Substitutions in a nanobody designed against a diguanylate cyclase

The site on this diguanylate cyclase posed a problem of mixed chemistry. Its strands offered backbone groups for hydrogen bonding, while they and the neighbouring helices set hydrophobic side chains among polar and charged ones. A binder had to cover the former without stranding the latter away from water. The structures and binding effects described here are model predictions, not experimental findings.

Target sequence: MAEILEALWSGRDGIDAGAAMLMCDIDDFKSLNDHLGHAEGDRCLATVAGVIAESVRRDFEHVARFGGEEFLVLLPSAEGSYAMAVAERVRLSVERAALPNPGSYGGGCVTVSIGVAVRTPGDRDVSHEELQRRADAALYQAKQSGRNRVALYGLRVT

Starting nanobody: QVQLVESGGGLVQAGGSLRLSCAASGRTFSSNTLGWFRQAPGKEREIVGAIFELINSTYYADSVRGRVTISRDYAQNTVYLQMNSLKPEDTAVYYCAAGGFLIIGRPPNVDDMAYWGQGTQVTVSS

Structure prediction before any mutation:
């Protein structure tokens, strides 16, 4: 992931292409581990990783595990509508897998919350670190709004 | 740092029309989420409509659907709310809002917005 980010942001040809980042986090994952044990938690992580990988274009779009239950998705050149469609596809696919989580706040199945941030072409002052921070802020808002949903970061600070 | 100033409010008879304006001041205004909210006396501030530029989408509350249009003038850095077929129930202070987040699956609410104007009064007489 880091090498891909550096290549895209440093830009050998100087073209400022847009990009989107999705920060995905498994809802109530600590409670899942507490109720079902870490072996089941590891299986959940593997299943969610597989769903995310199947939801992107493997030749252009990148998925990395960012932390314990977090996944970072990079969508080069993605517009906002496309990025939101990918995020919703991930969310729905995880929900439809119907993996048990008896500790779930929302009632018994594994879900994900997703924060989306978009860098439009010409928005040269947004580093990949800043875009990731925006996606993380949107993820936090998705969780505060009731989990199992997608939030888009709506302010482009100049 | 973003400052929003509403204008265009006033007194209008039921059935009439009014156009509200929201101008950004002080610096280049850039927001992908722009909205109008209103607050009637004794009621909570509620969404009227919003533009989500990054996804080319517009939301209108059911109470005003078909009667209002949100638009932008990028050259003047201004957002408009055109209101037609006004009813006494539309009497409220109208606020421009910008920034924040778009949450999929529900209407925009006040907690989704980062910046607010001071408001402009709209009064619709019967």
């Amino acid at each position: 992931m880091a090498e891909i980010l550096e290549a895209l942001w440093s830009g050998r040809d100087g073209i400022d292409a847009g990009a989107a980042m999705l920060m995905c986090d498994i809802d109530d994952f600590k409670s899942l581990n507490d109720h079902l044990g870490h072996a089941e938690g590891d299986r959940c992580l593997a299943t969610v990783a597989g769903v995310i990988a199947e939801s992107v274009r493997r030749d252009f779009e990148h998925v990395a595990r960012f932390g314990g239950e977090e996944f970072l998705v990079l969508l080069p050149s993605a517009e906002g509508s496309y990025a939101m469609a990918v995020a919703e596809r991930v969310r729905l696919s995880v929900e439809r897998a119907a993996l048990p989580n008896p500790g779930s706040y929302g009632g018994g199945c594994v879900t994900v919350s997703i924060g989306v941030a978009v860098r439009t072409p010409g928005d040269r002052d947004v580093s990949h670190e800043e875009l990731q921070r925006r996606a993380d802020a949107a993820l936090y808002q998705a969780k505060q709004s009731g989990r199992n949903r997608v939030a888009l970061y709506g302010l482009r600070v100049t | 740092q973003v400052q929003l100033v509403e204008s265009g409010g006033g007194l209008v008879q039921a059935g009439g029309s009014l156009r509200l304006s929201c101008a950004a001041s002080g610096r280049t205004f850039s927001s992908n989420t722009l909205g109008w909210f209103r607050q009637a006396p004794g009621k909570e501030r509620e969404i009227v409509g919003a533009i989500f530029e990054l996804i080319n989408s517009t939301y209108y509350a059911d109470s005003v659907r078909g009667r209002v249009t949100i638009s932008r003038d990028y050259a003047q850095n201004t957002v408009y709310l055109q209101m037609n077929s006004l009813k006494p129930e539309d009497t409220a202070v109208y606020y421009c809002a910008a920034g924040g987040f778009l949450i999929i699956g529900r209407p925009p609410n006040v907690d989704d917005m980062a910046y607010w104007g001071q408001g402009t009064q709209v009064t619709v007489s019967s």

Numbering ran sequentially along each chain, without an antibody scheme. Each variant was made from the incumbent, the best design up to that point, and compared with it. Substitutions were carried forward only where stated.

The first variant changed G to F at position 100 and F to T at position 101, in CDR3. G100 had made a backbone hydrogen bond with target G154, and F101 had rested against target A137, A138, Q141 and Y153. The pair probably impaired binding severely. No reliable complex was predicted, and the two effects could not be separated.

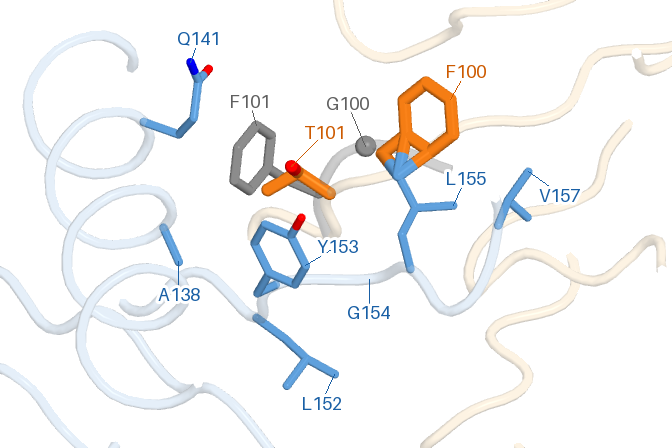
G to F at position 100 and F to T at position 101 near target Q141, Y153 and G154, with old side chains gray, new ones orange and target residues blue. In every panel, a dashed line is a polar contact in that particular model; the text goes by what most predictions agree on, which may be fewer bonds.

F to L at position 101 altered only the ring that touched target A137, A138, Q141 and Y153. Predicted affinity declined steeply from the incumbent. The binder could not be placed with confidence. Since leucine is also hydrophobic, the size and flat face of phenylalanine probably mattered.

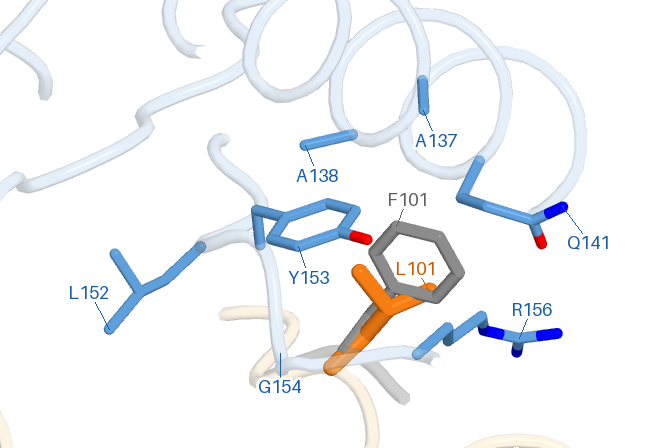
F to L at position 101, with target A137, A138, Q141 and Y153.

N to A at position 32, in CDR1, came with I to L at position 104, in CDR3. N32 had shared a backbone hydrogen bond with target G154, and I104 had touched target M84 and V150 and bonded to the V150 backbone. For this binder, the pair was predicted to help binding, and both were carried forward. L104 kept those contacts and reached target E88, whereas A32 only grazed target G154 and R156. Binder I103 gained contact with target S145, and binder S30 lost its hydrogen bond to target R156. Leucine may have fitted better between helix and strand, but neither substitution was tested alone.

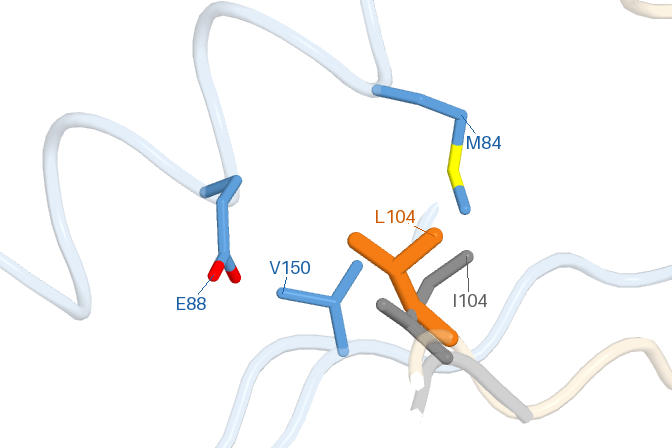
I to L at position 104, with target M84, E88 and V150.

The next variant combined R to P at position 27, in CDR1, with I to T at position 103, in CDR3. R27 had touched target V157 and T158, and I103 had touched target Q141, S145, R149 and A151. Computed affinity stayed about level, and the incumbent remained. P27 kept only target V157, and T103 kept target R149 and A151. New hydrogen bonds elsewhere, to target G154, S145 and Q141, may have offset the lost packing.

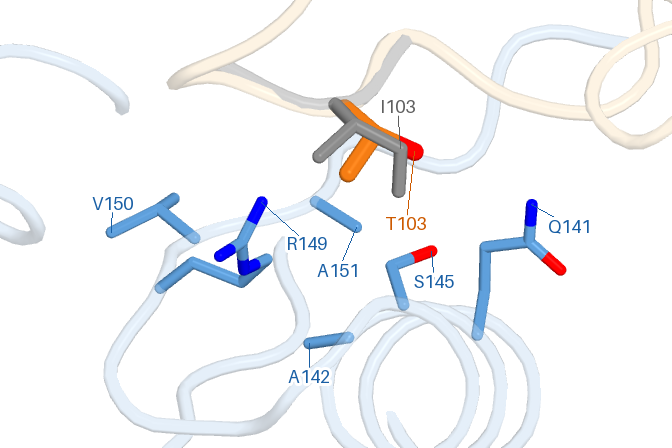
I to T at position 103, with target Q141, S145, R149 and A151.

I to D at position 55 replaced a CDR2 residue that lay against target G80 and S81, its backbone bonded to S81. The resulting sequence was predicted to bind more tightly and became the incumbent. D55 made no lasting target contact, but binder S30 and A32 gained backbone hydrogen bonds with target R156 and G154. Aspartate favors water, and releasing this contact may have let CDR1 settle along the target's final strand.

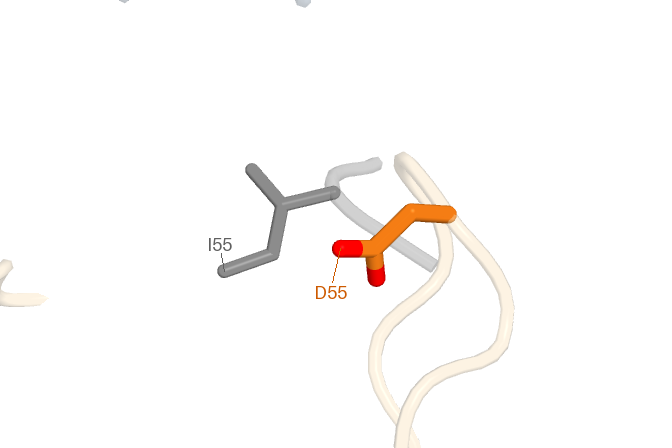
I to D at position 55, with the old binder laid onto the new pose and no target residue near enough to draw.

F to S at position 29 removed a CDR1 ring that covered target L155 and V157. This probably impaired binding greatly. S29 hardly reached either residue, and binder R27 and T28 lost their hydrogen bonds to target T158. Despite new contacts elsewhere, a small polar side chain apparently could not anchor the loop on this hydrophobic patch.

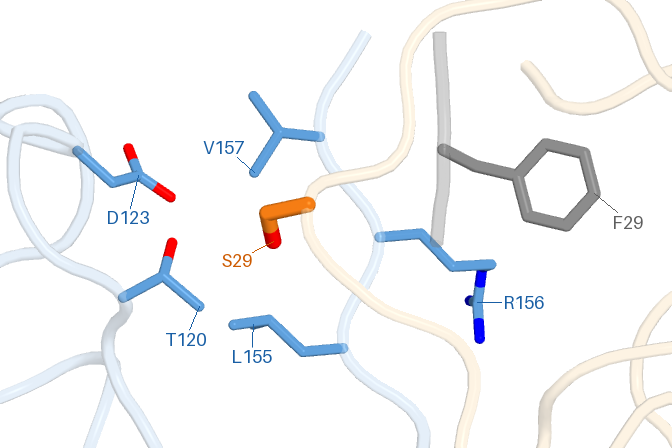
F to S at position 29 near target L155 and V157, with the old binder laid onto the new pose.

F to L at position 29 was paired with Y to F at position 115, in CDR3. Both original rings had contacted target L155 and V157. The prediction was a decline in affinity from the incumbent. Each new residue kept L155 but lost V157, and some CDR1 hydrogen bonds to target T158 disappeared. Poorer coverage of the patch was a plausible cause, though either substitution could have been responsible.

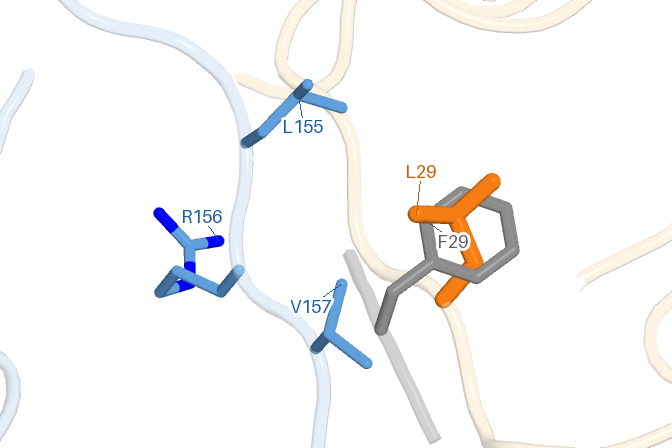
F to L at position 29, with target L155, R156 and V157.

F to Y at position 29 added a hydroxyl to the ring on target L155 and V157. In the model, this hindered binding. Y29 touched the same residues, so the contacts did not explain the result.

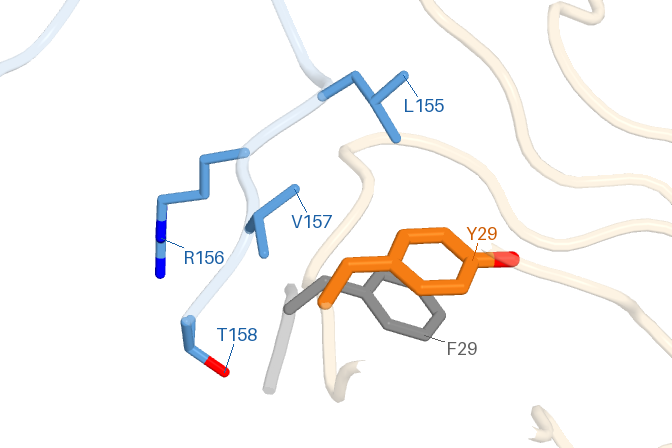
F to Y at position 29, with target L155 through T158.

L to I at position 102 changed a CDR3 residue that met target L152 through both its side chain and a backbone hydrogen bond. Predicted affinity fell sharply. I102 retained both interactions, and the one contact lost was between binder R27 and target T158. Branching nearer the backbone may have strained the fit, but the contacts gave no clear reason for so large a fall.

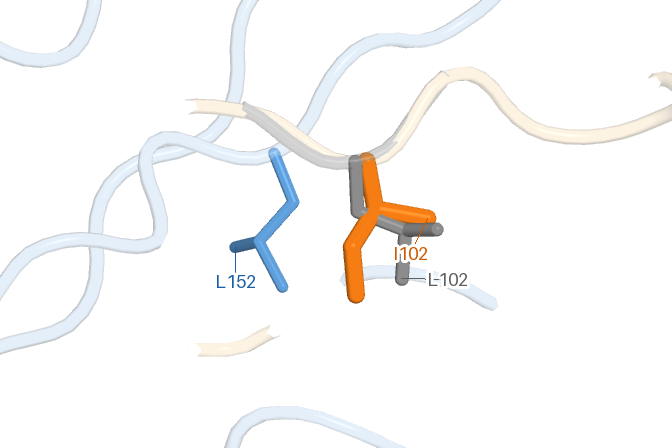
L to I at position 102, with target L152.

G to D at position 99 accompanied I to T at position 103, both in CDR3. G99 had brushed target G154 and L155, while I103 had lain on target Q141, R149 and A151. This sequence was expected to bind far more loosely. It gave no dependable pose. Because T103 had been tolerated in an earlier background, suspicion fell on the aspartate, which may have lacked room.

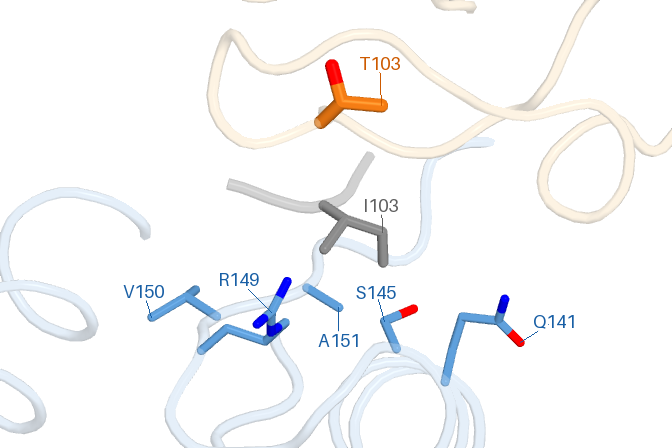
I to T at position 103 near target Q141, R149 and A151, with the variant laid onto the earlier design's pose.

S to D at position 30 replaced a CDR1 serine that bonded to target R156 through both backbone and side chain. The substitution probably weakened binding a great deal. Yet D30 kept the backbone bond, pressed against R156 and formed a salt bridge with it, leaving the loss unexplained by contacts. Repulsion from binder E53, already paired with that arginine, was one possibility.

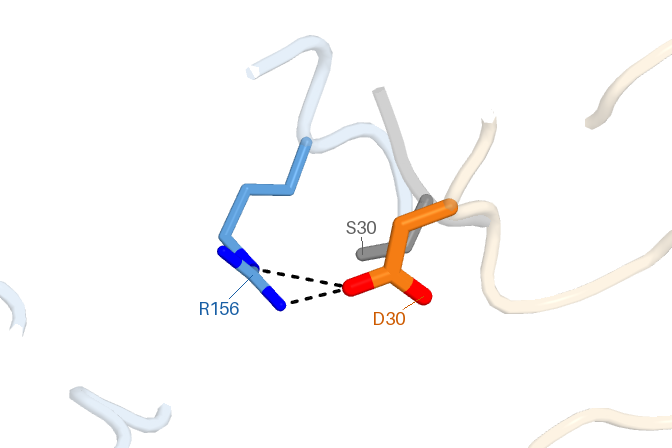
S to D at position 30, with target R156.

R to N at position 27 shortened a side chain that lay along target V157 and bonded to the backbone of target T158. Modelled affinity declined from the incumbent. N27 only skimmed V157, and binder Y115 lost contact with it, suggesting that arginine's reach had been useful.

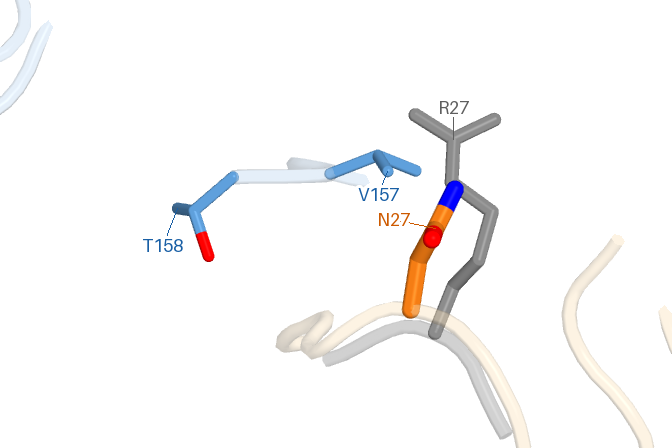
R to N at position 27, with target V157 and T158.

E to Y at position 53, in CDR2, came with D to Q at position 111, in CDR3. E53 had formed a salt bridge with target R156, and D111 had grazed target Q141. Together they were predicted to hinder binding severely. Y53 touched target L152 and bonded to the backbone of target Y153, Q111 had no stable contact, and CDR1 lost contacts with target L155 and T158. Losing the salt bridge was a likely but unisolated cause.

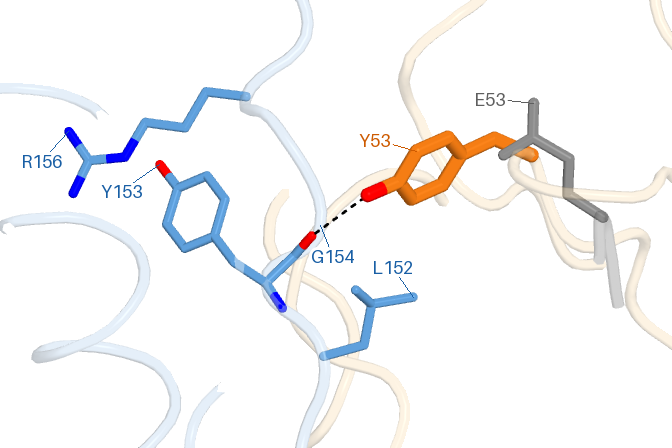
E to Y at position 53, with target L152, Y153 and R156.

F to D at position 29 was combined with G to A at position 99. F29 had covered target L155 and V157, and G99 had lightly touched target G154 and L155. Computed affinity fell far below the incumbent's. A99 made the same faint contacts, while D29 lost V157 and sat near target D123, and CDR1 shed backbone hydrogen bonds. Charge repulsion and lost packing probably contributed, although the alanine could not be ruled out.

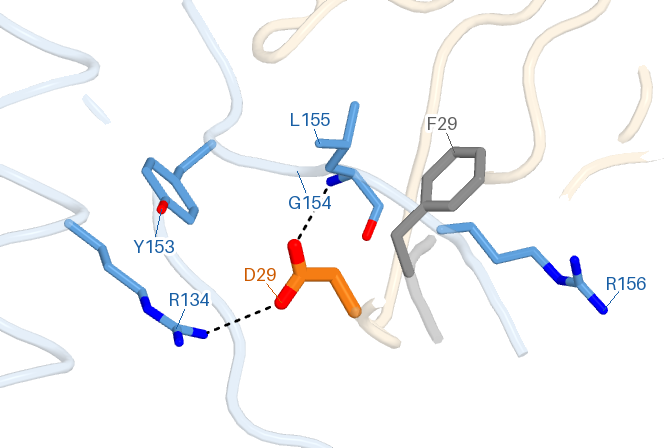
F to D at position 29 near target L155 and R156, with the old binder laid onto the new pose.

I to Y at position 103 put a ring where isoleucine had met target Q141, R149 and A151. The sequence was predicted to bind much more loosely. No trustworthy complex emerged, perhaps because tyrosine was too bulky for the space between helix and strand.

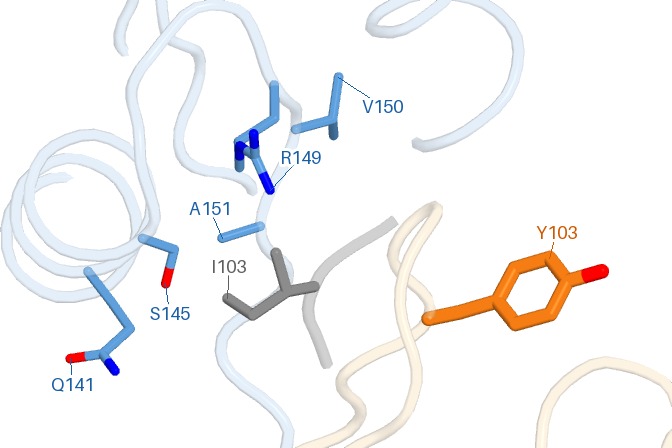
I to Y at position 103 near target Q141, R149 and A151, with the variant laid onto the earlier design's pose.

F to L at position 29 was tried with L to G at position 102. The old residues had touched target L155 and V157, and target L152, respectively. The pair probably impaired binding heavily. The binder had no well-defined placement. Glycine would remove packing and loosen the paired backbone, but its share of the loss was unknown.

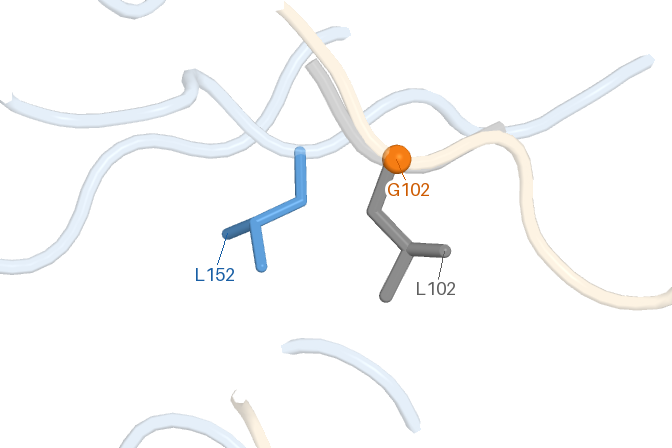
L to G at position 102, with target L152.

R to Q at position 106 neutralized a CDR3 residue that bonded to target S145 close to the like charge of target R149. For this binder, the change was predicted to hinder binding. Q106 bonded to R149 instead, and binder Y115 lost target V157. The S145 bond may have been worth more than relief from repulsion.

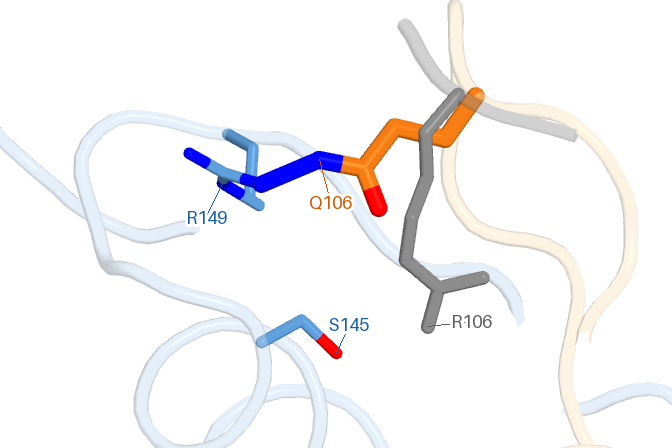
R to Q at position 106, with target S145 and R149.

G to E at position 100 added a side chain where there had been only a backbone hydrogen bond with target G154. Predicted affinity rose, and the substitution was kept. E100 preserved that bond and lay against target Y153. Binder L104 regained target E88, although CDR1 lost a bond to target T158 and contact with target L155. Glutamate's methylene groups probably supplied packing while its charge stayed in water.

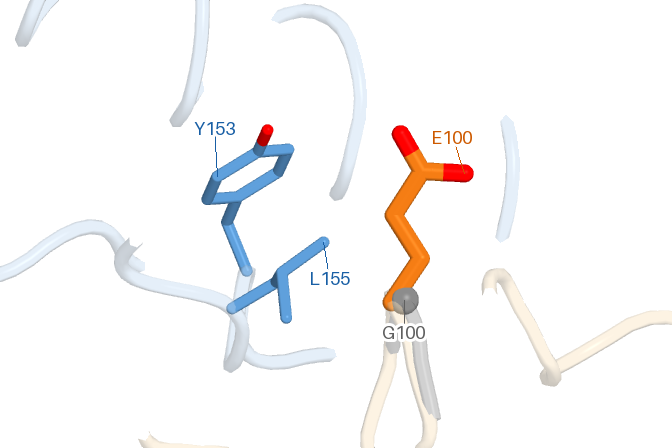
G to E at position 100, with target Y153 and L155.

That variant was the best overall, carrying N to A at position 32, I to D at position 55, G to E at position 100 and I to L at position 104. It was predicted to bind far better than the starting nanobody, through a confidently modelled interface.

Final nanobody: QVQLVESGGGLVQAGGSLRLSCAASGRTFSSATLGWFRQAPGKEREIVGAIFELDNSTYYADSVRGRVTISRDYAQNTVYLQMNSLKPEDTAVYYCAAGEFLILGRPPNVDDMAYWGQGTQVTVSS

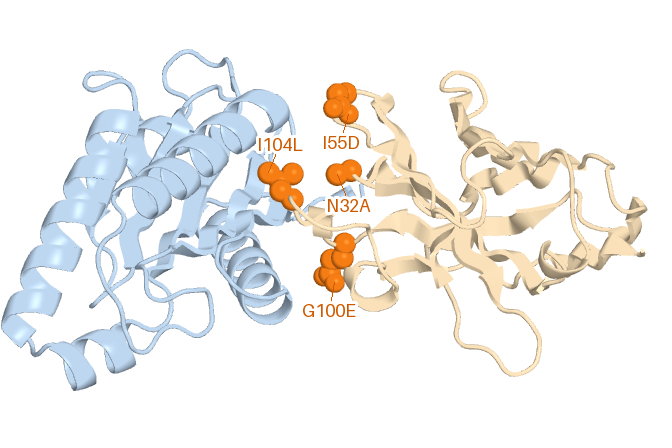
The whole final complex, with the target pale blue, the binder pale orange and side chains that differ from the start as orange spheres.

The predictions favored a binder whose backbone paired with target V150, L152 and G154 through CDR3, and with target G154, R156 and T158 through CDR1. Along that path they preferred specific hydrophobic shapes on the binder: phenylalanine at 29 and 101, leucine at 102 and a compact residue such as isoleucine at 103. Binder A32 and L104 were supported only as a pair. Among charged binder residues, they favored E100 against target Y153, R27 along target V157, R106 at target S145, D55 free of the target and, less certainly, E53 opposite target R156. They disfavored even conservative replacements at binder positions 29, 101 and 102, tyrosine at 103, and aspartate at 30 and probably at 99.